# Substitutions in a minibinder against ribosomal RNA large subunit methyltransferase H

The target was ribosomal RNA large subunit methyltransferase H from Alphaproteobacteria.

Target sequence: MEIKISAIGRQGRDGINNLFDEYRGRFDAQARNLGWRPLQFEARDIRPANVMKERAWLMSQCEGAGVVIALDERGKDLSSLAFADKLQGHAEKGHGHVQILIGGAEGFGDALRARADLLLSMGRMTWPHEMVRAMLAEQLFRAASILSNHPYHREG

Starting binder sequence: MSEEEREAKEFAEFLKILLEKKKASDEAIRRFFEILRDVYDPESRELIKKIFLENGVTEEDMKKYGFI

Modelled complex:
């Protein structure tokens, strides 16, 4: 299984990018134990800002995806265990490509929300876009650790 | 300035926005501090603490959210 993250916005500040890269590296180590591919990430910064172009690019990233997950404040707030269970379920169903979308300031619009198979919330608070990326990478690492029966998140 | 000092200043600016606007929840701010503790070793965290104090992140807030 391969997980891809497609995000709207500029490259984050160096410090916050380092947080993302740290958890991406930890995820990749656990993904190897699961037989999963390394985490893929692409950010698109459209200048000047254009909501229609942002949404078109995000929609294009969904082509060929087995599962589309959109990060949305109005989405489901899943525990780490519940998120791990969903990822495992997608892997067991043979979904080769899980696409995760992080929208811009204006969000996704109705078409992208309708295309998403899951609307996922990172909590009931507004996160700056740079932090959302790092938080998602940390949650993916937690989920992979749970599935790998890592001592940090042992079954119990 | 070193790369770590520049990064610490970026984190301080970010935290000041979250703390001053009072729109971020305690959970959000605590989560950010937890990530910093998880990623950085003790020596780096001492540098971050110093830069935070110099840039308006108080010792009281750092204690409240478990960074120190």
């Amino acid at each position: 299984m391969e997980i891809k993250i497609s995000a709207i916005g500029r490259q984050g500040r160096d410090g916050i990018n380092n947080l993302f890269d740290e958890y991406r590296g930890r995820f990749d180590a656990q993904a190897r134990n699961l037989g999963w591919r390394p985490l893929q990430f692409e950010a698109r910064d459209i200048r000047p800002a254009n909501v229609m172009k942002e949404r078109a690019w995000l929609m294009s990233q969904c082509e060929g995806a087995g599962v589309v997950i959109a990060l949305d404040e109005r989405g489901k707030d899943l525990s780490s265990l519940a998120f791990a269970d969903k990822l495992q379920g997608h892997a067991e169903k043979g979904h080769g490509h899980v696409q995760i979308l992080i929208g811009g300031a204006e969000g996704f619009g109705d078409a992208l929300r309708a295309r998403a198979d899951l609307l996922l919330s990172m909590g009931r608070m507004t996160w700056p876009h740079e932090m959302v990326r790092a938080m998602l990478a940390e949650q993916l690492f937690r989920a992979a650790s749970i599935l790998s029966n890592h001592p940090y998140h042992r079954e119990g | 300035m070193s790369e770590e000092e520049r990064e610490a200043k970026e984190f301080a600016e970010f935290l000041k926005i979250l703390l001053e606007k009072k729109k971020a929840s305690d959970e959000a701010i605590r989560r950010f501090f937890e990530i910093l503790r998880d990623v950085y070793d003790p020596e780096s965290r001492e540098l971050i603490k110093k830069i935070f104090l110099e840039n308006g992140v108080t010792e009281e807030d750092m204690k409240k959210y478990g960074f120190i």

The structures and binding effects described here, however plausible, were computed and never measured.

## Design 1

Following substitution of E to M at position 13, the binder was predicted to bind more weakly. In the first helix, E13 had only grazed the target's R13, yet methionine left no reliable binding pose. Losing a negative charge near that arginine may have mattered. The starting binder remained the working design.

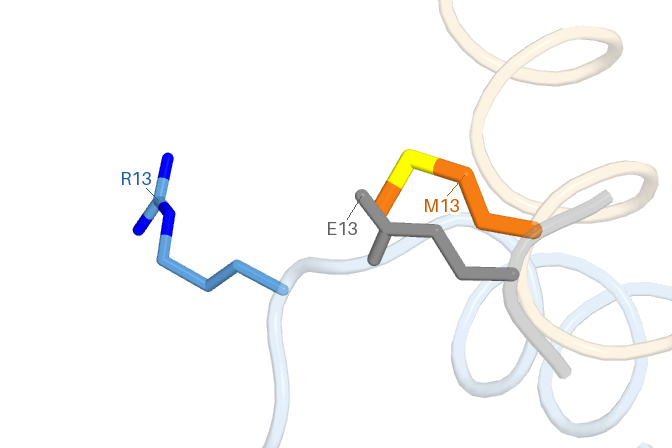
E to M at position 13 beside target R13, with the old side chain gray, the new one orange and target residues blue. Each close-up shows one of several predicted models, with close polar atoms joined by dashes; the text counts only contacts that most of the models share.

## Design 2

The variant with E to F at position 43 was predicted to bind about as strongly as the working design. Neither side chain at this third-helix site made lasting contact with the target, and the substitution was not kept.

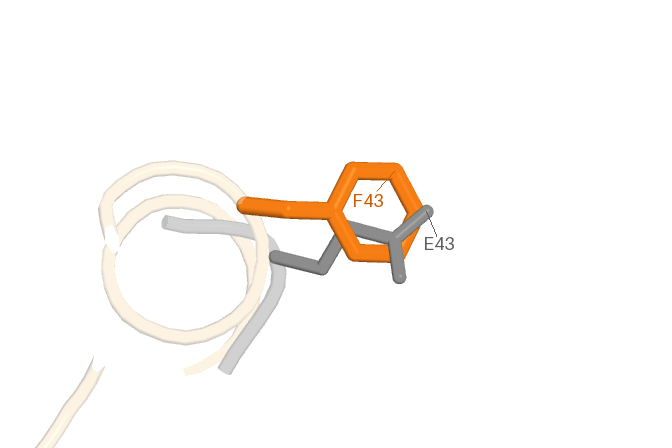
E to F at position 43, with no target residue close enough to draw.

## Design 3

The predicted verdict on E to F at position 34 was improved binding. In the second helix, E34 had lacked a steady partner, whereas phenylalanine lay against the target's Y152 and G156, probably extending the buried surface. The binder's R31 and F32 also gained contacts with target M135 and I16, respectively. This became the working design.

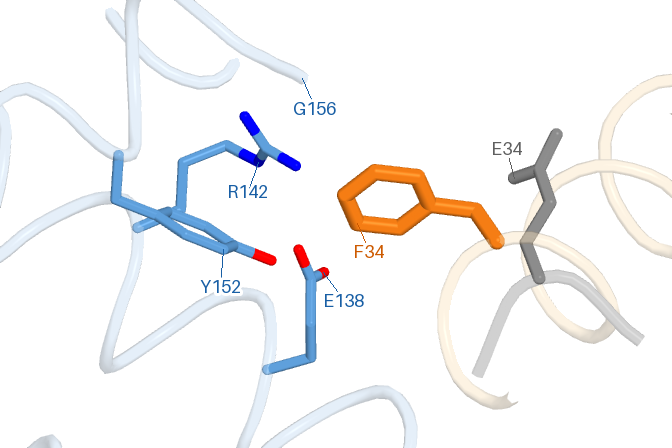
E to F at position 34, with target E138, R142, Y152 and G156.

## Design 4

Modelled binding after Y to M at position 40 was reduced. This loop tyrosine had brushed the target's L19; methionine reached target I16, and the binder shifted. Its E7 and E10 lost hydrogen bonds to the target's N18 and G15 backbone, which apparently outweighed new contacts with target W127. The substitution was dropped.

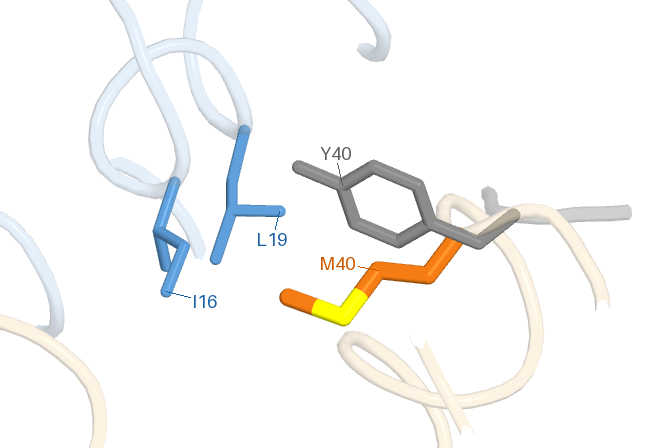
Y to M at position 40, with target I16 and L19.

## Design 5

Substituting L to Q at position 36 greatly weakened predicted binding. L36, in the second helix, had rested on the target's L19, and glutamine gave no dependable pose. A polar amide probably suited this hydrophobic contact poorly, and leucine stayed.

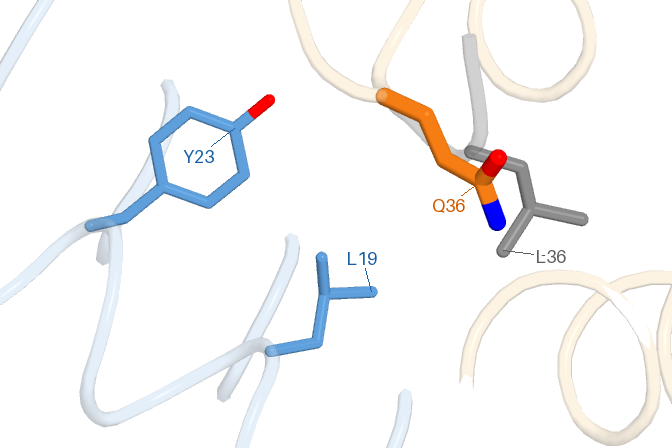
L to Q at position 36, with target L19 and Y23.

## Design 6

With L to N at position 36, the binder was expected to bind far more weakly. The shorter amide also yielded no credible pose, reinforcing the inference that the target's L19 needed a nonpolar partner. Leucine was again retained.

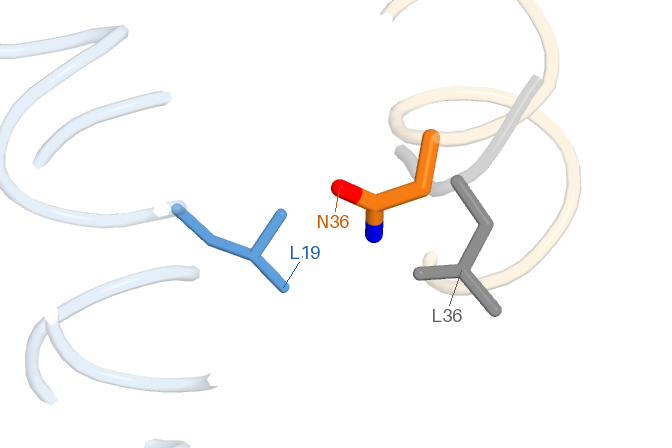
L to N at position 36, laid onto the earlier pose, with target L19.

## Design 7

The variant combining E to A at position 3, E to A at position 10, F to L at position 11 and V to I at position 39 was predicted to bind far less strongly than the working design. No reliable pose emerged, and it was discarded.

E3 had been peripheral, but E10 had hydrogen-bonded to the target's G15 backbone, which alanine's side chain cannot do. F11 had covered target G15, I16 and L19, while V39 had fitted against target L19, E22 and Y23. Both hydrophobic contacts were open to disruption by a change of shape, but no single substitution could be blamed.

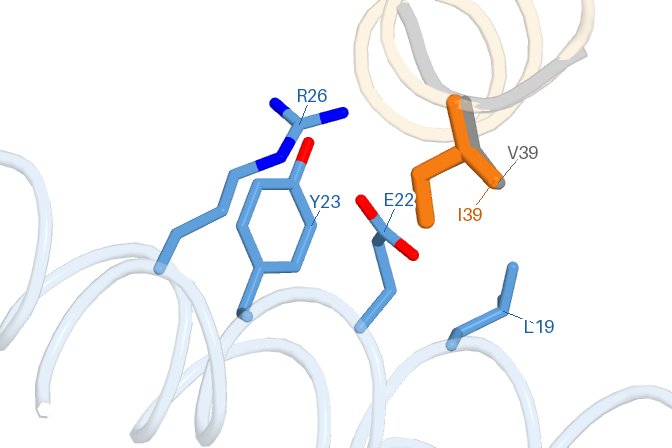
V to I at position 39, with target L19, E22, Y23 and R26.

## Design 8

For E to D at position 7, the computed verdict was improved binding. Like glutamate, this first-helix aspartate touched the target's G15 and hydrogen-bonded to its N18, but it added a hydrogen bond to the G15 backbone. The shorter side chain seemingly placed its carboxylate better. This became the working design.

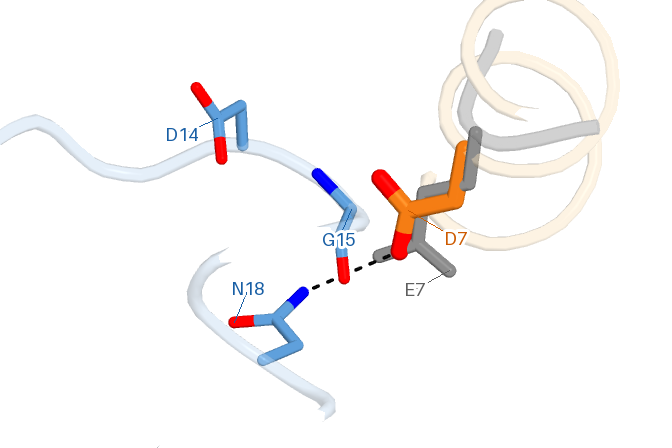
E to D at position 7, with target D14, G15 and N18.

## Design 9

Predicted binding fell sharply after E to R at position 10, F to R at position 11, F to N at position 32 and I to E at position 35. The binder adopted a different pose. Its R10 left the target's G15 region for a salt bridge with target E138, and its R11 moved to target W127.

F32 had contacted target I16 and M131; asparagine kept M131, touched P128 and hydrogen-bonded to E130. I35 had lain against target L19, Y23 and E138, whereas glutamate found no steady partner. The new polar contacts apparently could not replace three hydrophobic side chains, and the set was rejected.

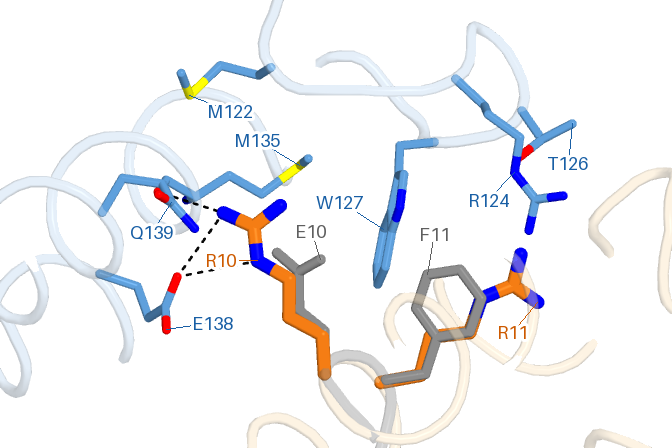
E to R at position 10 and F to R at position 11, with the old binder laid onto the new pose, beside target M122, R124, T126, W127, M135, E138 and Q139.

## Design 10

Substituting F to Y at position 11 weakened predicted binding. Tyrosine still touched the target's G15 and L19 and added a hydrogen bond to the G15 backbone, but lost target I16. The binder's R31 also traded its salt bridge with target E138 for a hydrogen bond to the M122 backbone. These exchanges appeared unfavorable in this background, and design 8 stood.

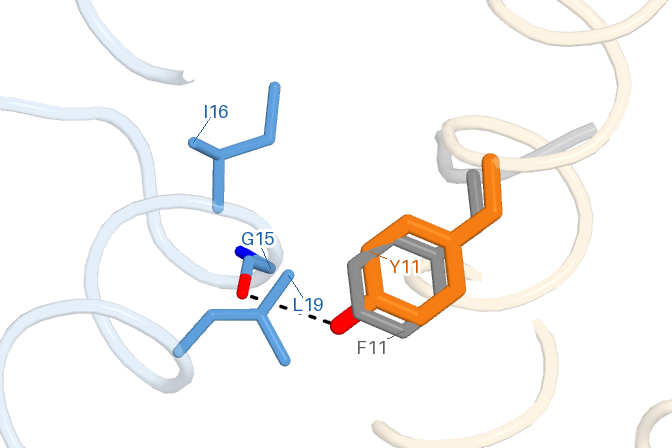
F to Y at position 11, with target G15, I16 and L19.

## Design 11

Following R to G at position 31, L to G at position 36, D to Q at position 38 and Y to D at position 40, modelled binding was far weaker. No dependable pose remained. Y40 had been marginal, but the set removed R31's salt bridge to target E138, L36's contact with target L19, and the charge that D38 paired with target R26. Two glycines may also have loosened the second helix. None was kept.

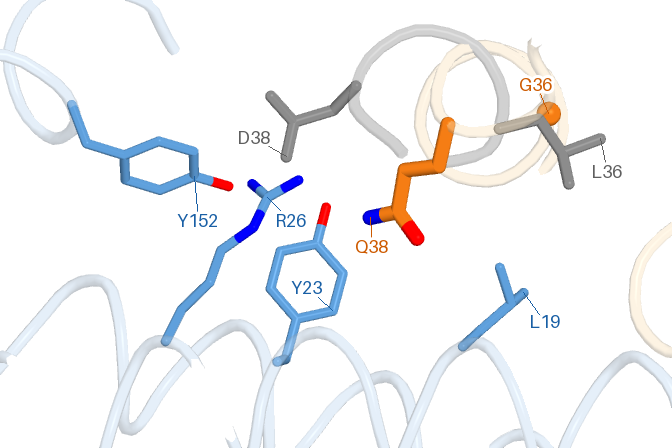
D to Q at position 38 and L to G at position 36, laid onto the earlier pose, with target L19, Y23, R26 and Y152.

## Design 12

The variant with E to K at position 3, F to Y at position 11, A to R at position 24 and F to W at position 67 was predicted to bind more strongly than the working design, which it replaced.

K3 only skimmed target D14 and N18, and loop positions 24 and 67 had no steady target contact before or after. Y11 again exchanged target I16 for a hydrogen bond to the G15 backbone. The binder's E10 moved away from the like-charged target D14, touching R13 and G15 and bonding to the I16 backbone, although binder D7 lost its bond to N18. Relieved repulsion may have helped. Since Y11 alone had been unfavorable, the gain belonged to the combination.

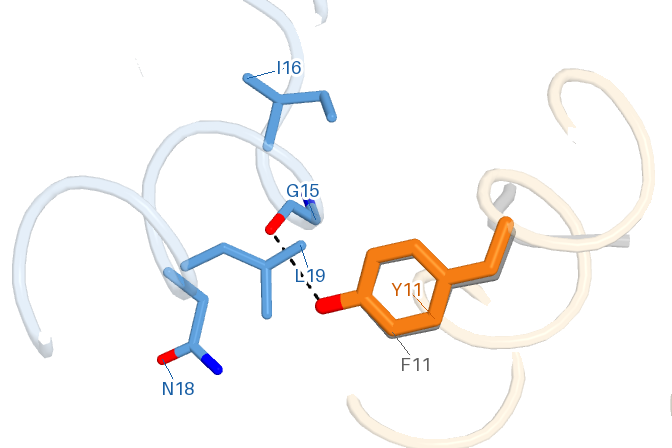
F to Y at position 11, with target G15, I16, N18 and L19.

## Design 13

The predicted verdict on F to M at position 52 was greatly reduced binding. F52, in the third helix, had no lasting target contact, so interface contacts did not explain why methionine left no reliable pose. The ring may have supported the binder's own core, and it was retained.

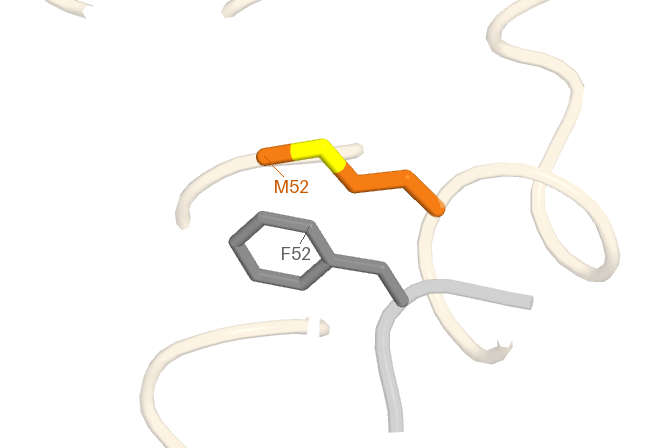
F to M at position 52, with no target residue close enough to draw.

## Design 14

Computed binding after A to G at position 8 was much reduced. Neither residue steadily touched the target, but glycine tends to destabilize helices and may have unsettled the first one. Despite gains elsewhere, the binder's F14, I17 and I35 lost contacts with target R13, P128 and M135, respectively. Alanine stayed.

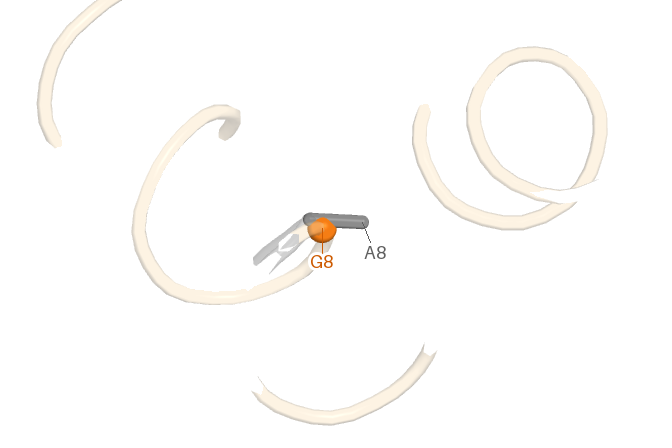
A to G at position 8, with no target residue close enough to draw.

## Design 15

Together, E to F at position 13, K to R at position 21, R to F at position 31 and L to M at position 36 greatly weakened predicted binding. No credible pose was found. K21 had barely reached target T126, and L36 had rested on target L19. E13 and R31 had formed salt bridges with target R13 and E138, respectively, which phenylalanine cannot make. Their loss was a plausible but unisolated cause, and the set was dropped.

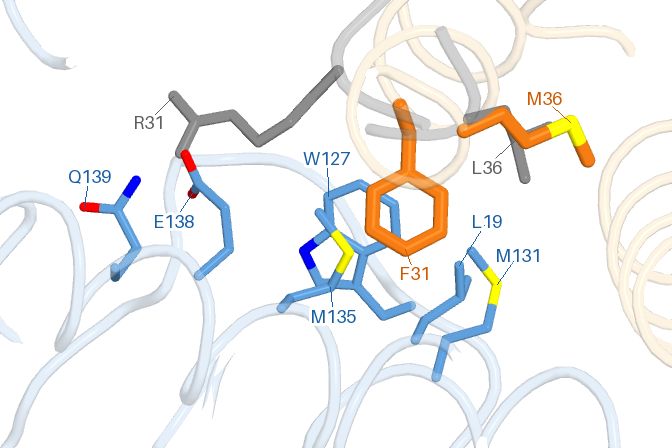
R to F at position 31 and L to M at position 36, laid onto the earlier pose, with target L19, W127, M131, M135, E138 and Q139.

## Design 16

Following A to R at position 28, the binder was expected to bind far more weakly. This second-helix alanine had sat against the target's W127. Arginine reached target M125 as well, but the binder's E10 lost contact with target R13 and G15, and its E13 lost the salt bridge to R13. The bulky side chain may have levered the first helix out of place, and it was not kept.

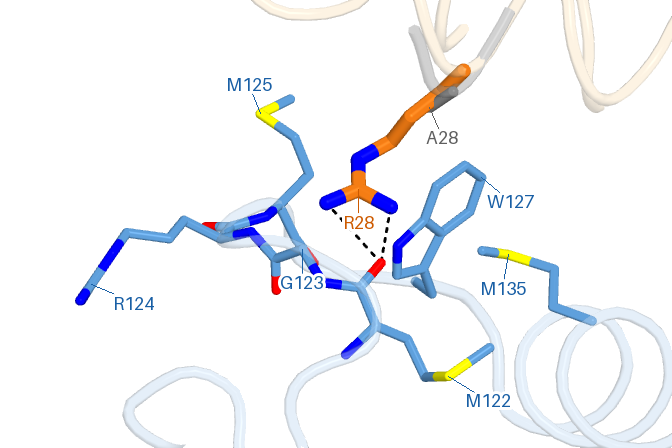
A to R at position 28, with target M122, G123, R124, M125, W127 and M135.

## Design 17

The variant with D to N at position 38 was predicted to bind far less strongly than the working design. Asparagine kept a backbone hydrogen bond to the target's R26 and touched its Y152, but lost aspartate's salt bridge to R26 and hydrogen bond to target Y23. The two residues are similar in size, so charge was probably decisive. Aspartate stayed.

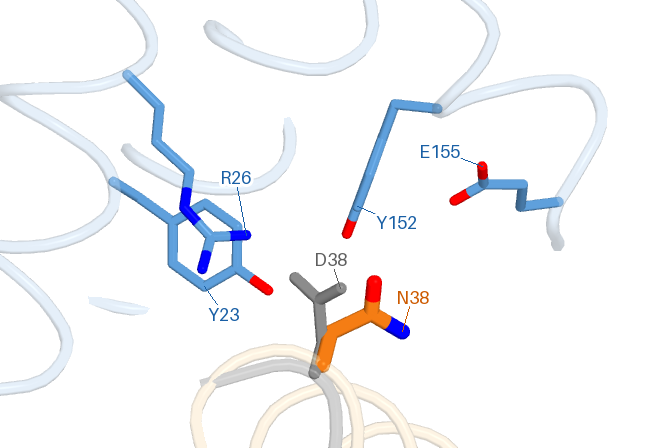
D to N at position 38, with target Y23, R26, Y152 and E155.

## Design 18

For Y to L at position 40, the modelled verdict was improved binding. Tyrosine had by now been hydrogen-bonding to the target's N18, which leucine only grazed. However, the binder's Y11 gained a hydrogen bond to N18, and its K21 gained contact with target M125. Because methionine here had been unfavorable in an earlier background, the benefit probably reflected shape and context more than hydrophobicity. Leucine was kept.

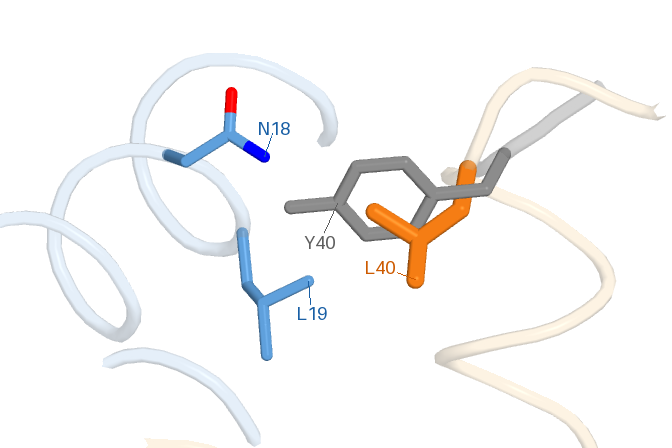
Y to L at position 40, with target N18 and L19.

## The resulting binder

Design 18 was the best overall, with a confidently modelled interface and far stronger predicted binding than the starting binder. It carried K3, D7, Y11, R24, F34, L40 and W67.

Final binder sequence: MSKEERDAKEYAEFLKILLEKKKRSDEAIRRFFFILRDVLDPESRELIKKIFLENGVTEEDMKKYGWI

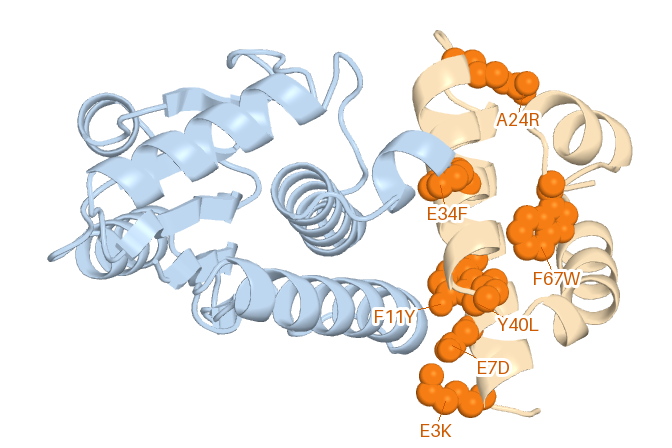
The final complex, with the target pale blue, the binder pale orange and side chains differing from the start as orange spheres.

## What the predictions favored

The predictions favored a hydrophobic center: binder F14, F32, I35, L36 and V39 over the target surface formed by I16, L19, Y23, M131 and M135. Beside it, they favored a small residue at binder position 28 against target W127, and an aromatic ring at position 34 against target Y152.

Around that center, they favored matched charges: binder E13 with target R13, binder R31 with target E138, and most clearly binder D38 with target R26. The target's backbone at G15 and I16 suited hydrogen bonds from the binder's acidic D7 and E10. Binder Y11 was favored only alongside other substitutions, and position 40 did better with leucine than with tyrosine in the last background.

The changes to avoid were polar residues in the hydrophobic center, loss of the paired charges, arginine at position 28 and glycine in the binding helices. The predictions also favored preserving A8 and F52, which probably supported the binder's fold without touching the target.